A nanobody against a DNA starvation/stationary phase protection protein

We begin with a 112-residue nanobody, modelled against a helical face of a DNA starvation/stationary phase protection protein from Mycoplasmatota. All its CDR loops and part of its framework touch the target.

The target sequence is: MNQTIEALNRQVADFGVLYVKLHNYHWLVNGPQFYQLHMLFEKLYDETAERLDEIAERILQIGGVPLASLKEFLARTALLEARGNETPIEMINQTIYDFTTVNEGVRASLKTAQAEGDENTVDLLIGISRSLEKHLWMLGALEK

The starting nanobody is: EVQLVESGGGLVQAGGSLRLSCVASGIIGGLHGMAWYRQPPGNERDWVATIIRDSPNYADSVKGRFTVSRDNAKNTLYLQMNSLEPEDTATYYCWDVKRNIWGQGTLVTVSS

Numbering runs sequentially along each chain, without an antibody scheme. The binder's CDR3 lies along target E90, N93, Q94 and Y97 and reaches the neighbouring loop. CDR1 touches target Y97, while CDR2 extends to target E104 and E143. Every structure and binding outcome here is computed, and nothing has been measured.

Round one tries V97H and R99T in CDR3. Their predicted effect is to reduce binding sharply, so we keep the starting design. Binder V97 nestles against target N93, Q94 and Y97, with a backbone hydrogen bond to Q94, whereas binder R99 only grazes the surface. The variant cannot be placed reliably. Disturbing the more engaged valine is a plausible cause.

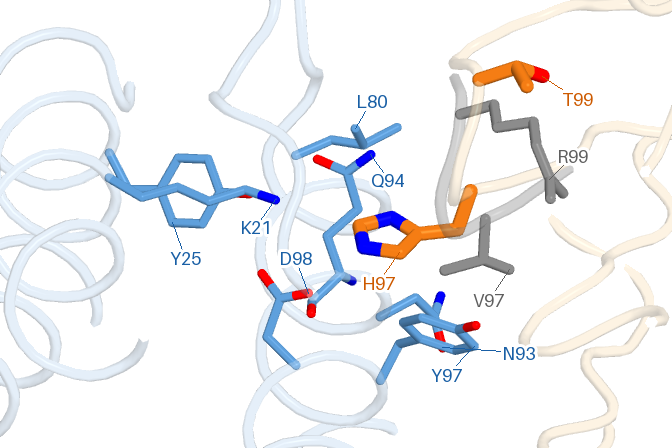
V97H and R99T overlaid on the earlier pose, with old side chains gray, new ones orange, and target residues including L80, Q94 and Y97 blue. Here and below, any dashes link polar atoms that lie close in one sampled model; only those that persist from model to model count as bonds in the text.

In round two, the binder with R53Y and N57L is a weaker predicted hit than the running best. In CDR2, tyrosine keeps arginine's hydrogen bond to target T101 but cannot replace its salt bridge to E104. Leucine gives up asparagine's hydrogen bond to target E143. Losing partners for these acidic residues probably hurts.

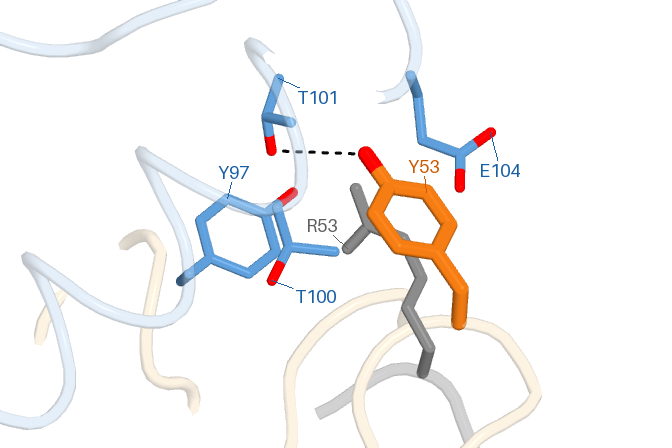
R53Y beside target Y97, T100, T101 and E104.

Round three adds I52L and N57R, which should make binding weaker. Leucine stays against target Y97 but trades I96 for T100, and arginine turns the hydrogen bond with target E143 into a salt bridge. Binder V97 loses its packing against target Y97, though the contacts do not clearly explain the decline.

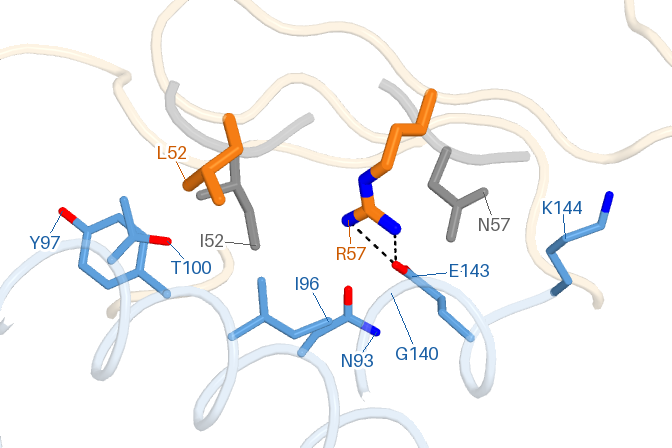
I52L and N57R near target I96, Y97, T100 and E143.

Round four's mutant carries G33V and N100H, and predicted binding is greatly diminished. Binder G33 in CDR1 skims target Y97, while binder N100 in CDR3 hydrogen-bonds to target R83 and N85. No dependable pose emerges, so crowding by valine and loss of those bonds are both only possibilities.

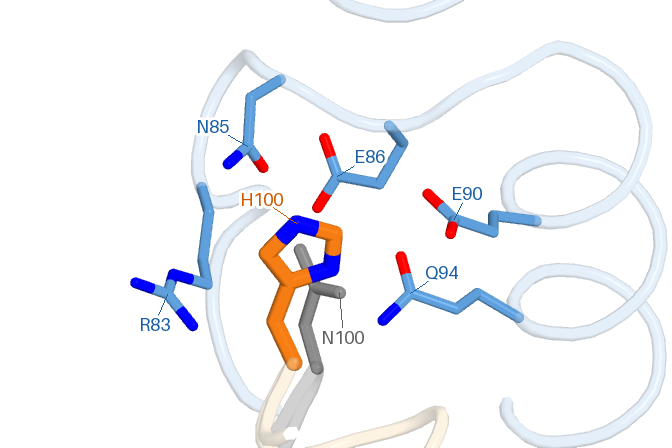
N100H overlaid on the earlier pose, near target R83, N85 and E90.

With R53G, W95Y and N100R in place for round five, the binder is expected to underperform the running best badly. Glycine removes the charge facing target E104, tyrosine shrinks the ring lying against target E90, N93 and Q94, and arginine replaces the amide bonded to the target loop. The resulting placement is too uncertain to suggest which matters most.

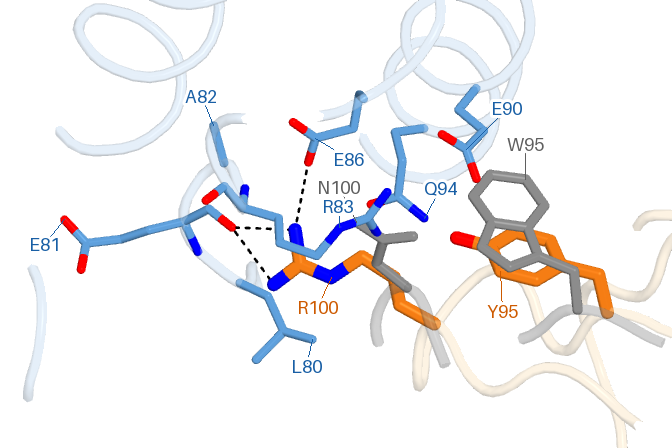
N100R and W95Y around target R83, E90 and Q94.

Round six tries N57R and R99Y. Their predicted effect is to improve binding, and this becomes the running best. Binder Y99 rests against target L80, which the old arginine only brushed. Binder R57 loses asparagine's hydrogen bond and merely skims target I96, G140 and E143. An aromatic ring on leucine is an appealing explanation, but neither substitution is tested alone.

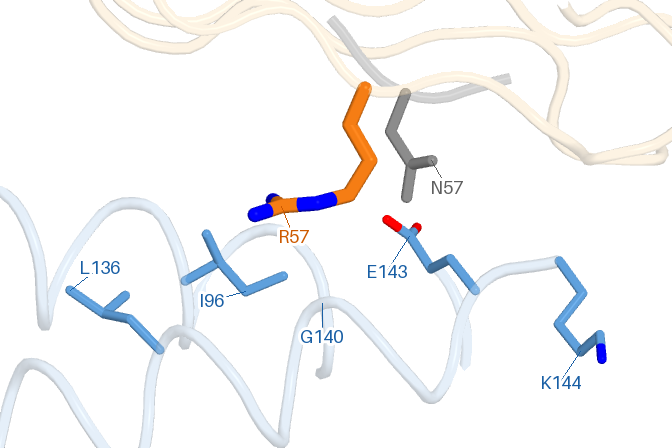
N57R near target I96, G140 and E143.

In round seven, the binder with G33H and R53Y is a far weaker predicted hit than the running best. It finds no convincing pose. Histidine adds a ring close to target Y97, and tyrosine again removes the charge that pairs with target E104. Either could unsettle the fit.

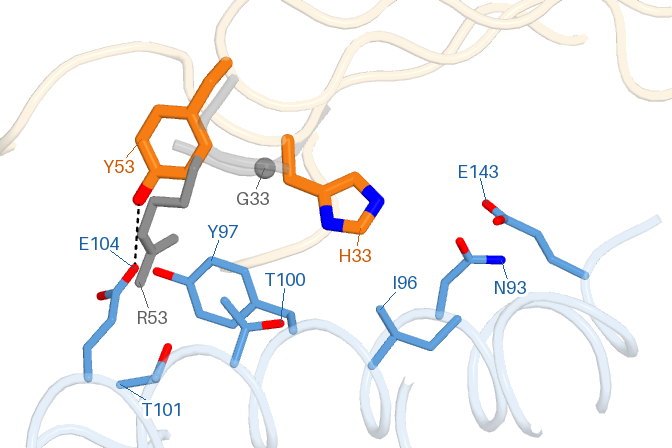
R53Y and G33H near target Y97, T101 and E104.

Round eight adds G33K and V97I, which should make binding much weaker. Lysine brings length and charge where there was no side chain, and isoleucine enlarges the valine lying against the target helix. With no trustworthy pose, crowding near target Y97 remains a guess.

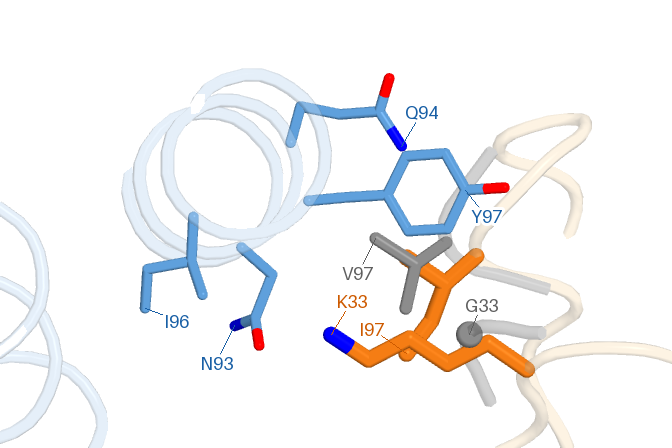
V97I and G33K beside target N93, Q94 and Y97.

Round nine's mutant carries I52K and R53L, and modelled binding falls steeply. Binder I52 covers target I96, Y97 and T100, while binder R53 bonds to target T101 and E104. The new pose is unresolved, but the chemistry looks backwards, offering charge to a largely nonpolar patch and hydrocarbon to a polar one.

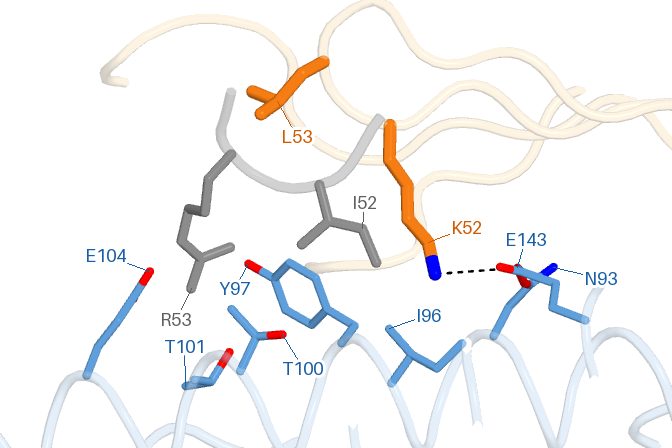
I52K and R53L near target I96, Y97, T101 and E104.

With G33M, T50Q and K98Y in place for round ten, the binder is predicted to trail the running best by a wide margin. Binder G33 and T50, both lightly engaged, grow larger, and a rigid ring replaces the flexible lysine lying against target L80 and Y97. The extra bulk may not fit, though we have no reliable pose to check.

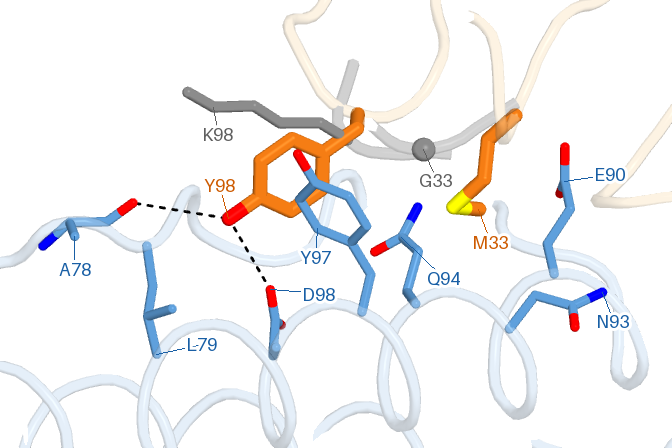
K98Y and G33M near target L79, Q94 and Y97.

Round eleven tries G33Q and I101Q. Their computed effect is to reduce binding greatly. Binder Q33 presses against target Y97 and hydrogen-bonds to its backbone, but binder I52 loses its packing on target I96, Y97 and T100. Binder position 101 only grazes target R83, before and after. The new bond seems to come at the cost of a more valuable nonpolar contact.

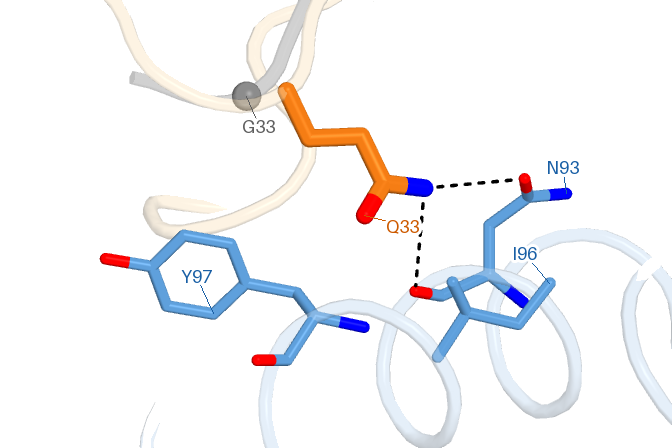
G33Q beside target N93, I96 and Y97.

In round twelve, the binder with V97T and N100T is a much weaker predicted hit than the running best. One threonine puts a hydroxyl where valine meets the target helix, and the other replaces the asparagine resting on target R83. Burying that hydroxyl may be costly, but the new contacts cannot be established.

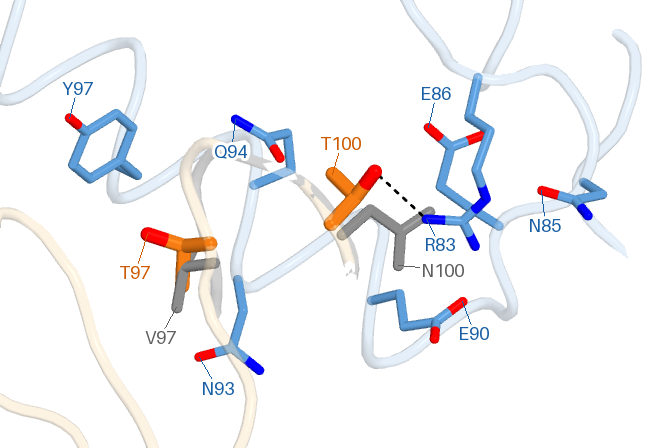
V97T and N100T near target R83, N93, Q94 and Y97.

Round thirteen adds R57S and Y99T, which should make binding weaker. Serine loses even arginine's light touch near target E143, and threonine only brushes target L80, R83 and Q94, giving up tyrosine's packing on L80. These side chains are probably too short.

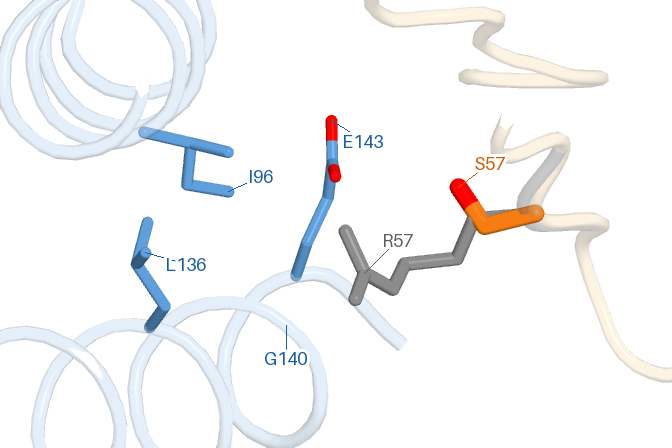
R57S near target I96, G140 and E143.

Round fourteen's mutant carries G33A and R53D, and predicted binding is severely diminished. Alanine adds just a methyl group near target Y97, while aspartate reverses the charge facing target E104. Repulsion is a reasonable inference, although the binder has no settled position.

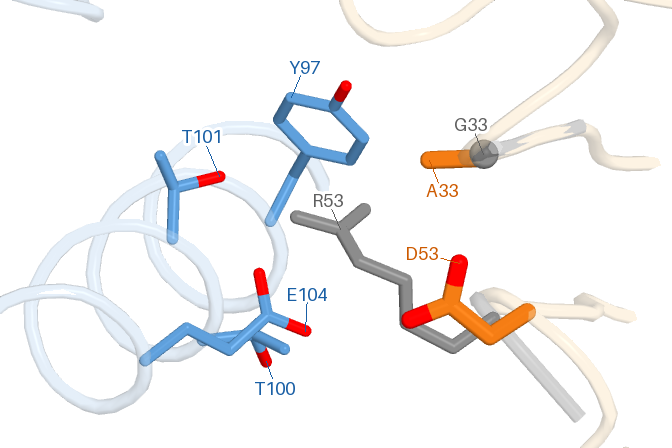
R53D and G33A overlaid on the earlier pose, near target Y97 and E104.

With H32N and V97Y in place for round fifteen, the binder is predicted to outperform the running best, and both substitutions carry forward. In CDR1, asparagine largely releases histidine's contact with target Y97. The new tyrosine covers target N93, Q94 and Y97 as valine did, without the backbone bond. The pose shifts, bringing framework Y37 into a hydrogen bond with target E90 and moving framework W47 from target E143 and K144 to I89. The gain may come from this reseating as a whole.

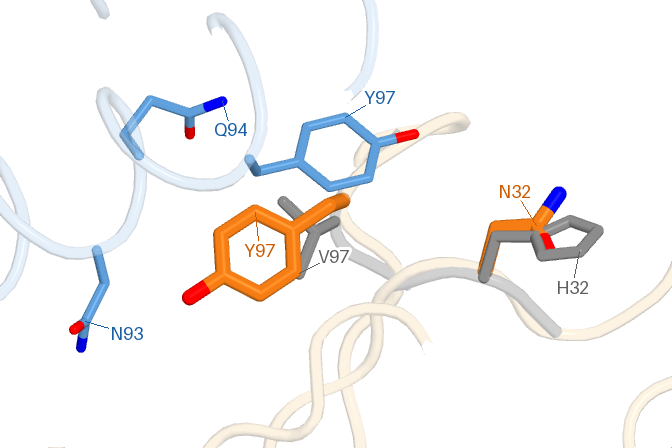
V97Y and H32N beside target N93, Q94 and Y97, with the old binder overlaid on the new pose.

Round sixteen tries M34I, I52L and N100Q. Their predicted effect is to improve binding, and we keep them. Binder N100 had come to rest on target L80. The longer glutamine keeps that contact and hydrogen-bonds to target K21, Q94 and the backbone of E81, while its own backbone bonds to target R83. Leucine again trades target I96 for T100, and binder position 34 still makes no lasting contact. Glutamine's reach is a plausible explanation, though its effect is not isolated.

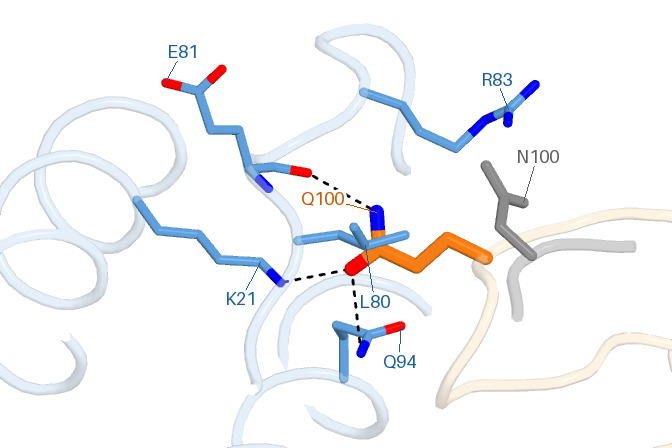
N100Q among target K21, L80, E81, R83 and Q94.

The best design overall therefore carries H32N, M34I, I52L, N57R, V97Y, R99Y and N100Q. It has a confidently modelled interface and is predicted to bind far better than the start.

Its sequence is: EVQLVESGGGLVQAGGSLRLSCVASGIIGGLNGIAWYRQPPGNERDWVATILRDSPRYADSVKGRFTVSRDNAKNTLYLQMNSLEPEDTATYYCWDYKYQIWGQGTLVTVSS

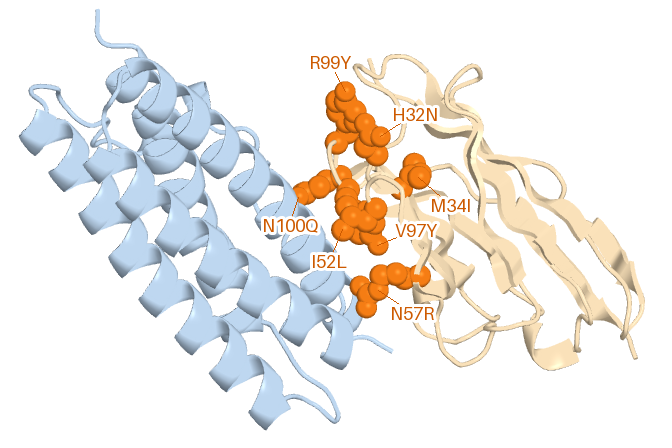
The final complex, with the target pale blue, the binder pale orange, and side chains that differ from the start as orange spheres.

So what does this target want? In CDR2, the predictions favor a nonpolar side chain at 52 against target Y97 and T100, with arginines at 53 and 57 forming salt bridges to target E104 and E143. In CDR3, they favor tyrosine at 97 along the target helix, lysine at 98 against target Y97, and glutamine at 100 linking the target's helix and loop. Binder Y99 arrives with a predicted gain but is not among the final main contacts. Binder aromatics complete the surface, with Y37 and W102 on target E90, W95 on target R83, and W47 on target I89, E143 and K144.

The predictions argue against removing the positive charge at binder position 53, putting charge at 52, or replacing the glycine at 33. Every variant that does so fares worse, although these substitutions always come with others, so the evidence is strongest for the combinations actually tried.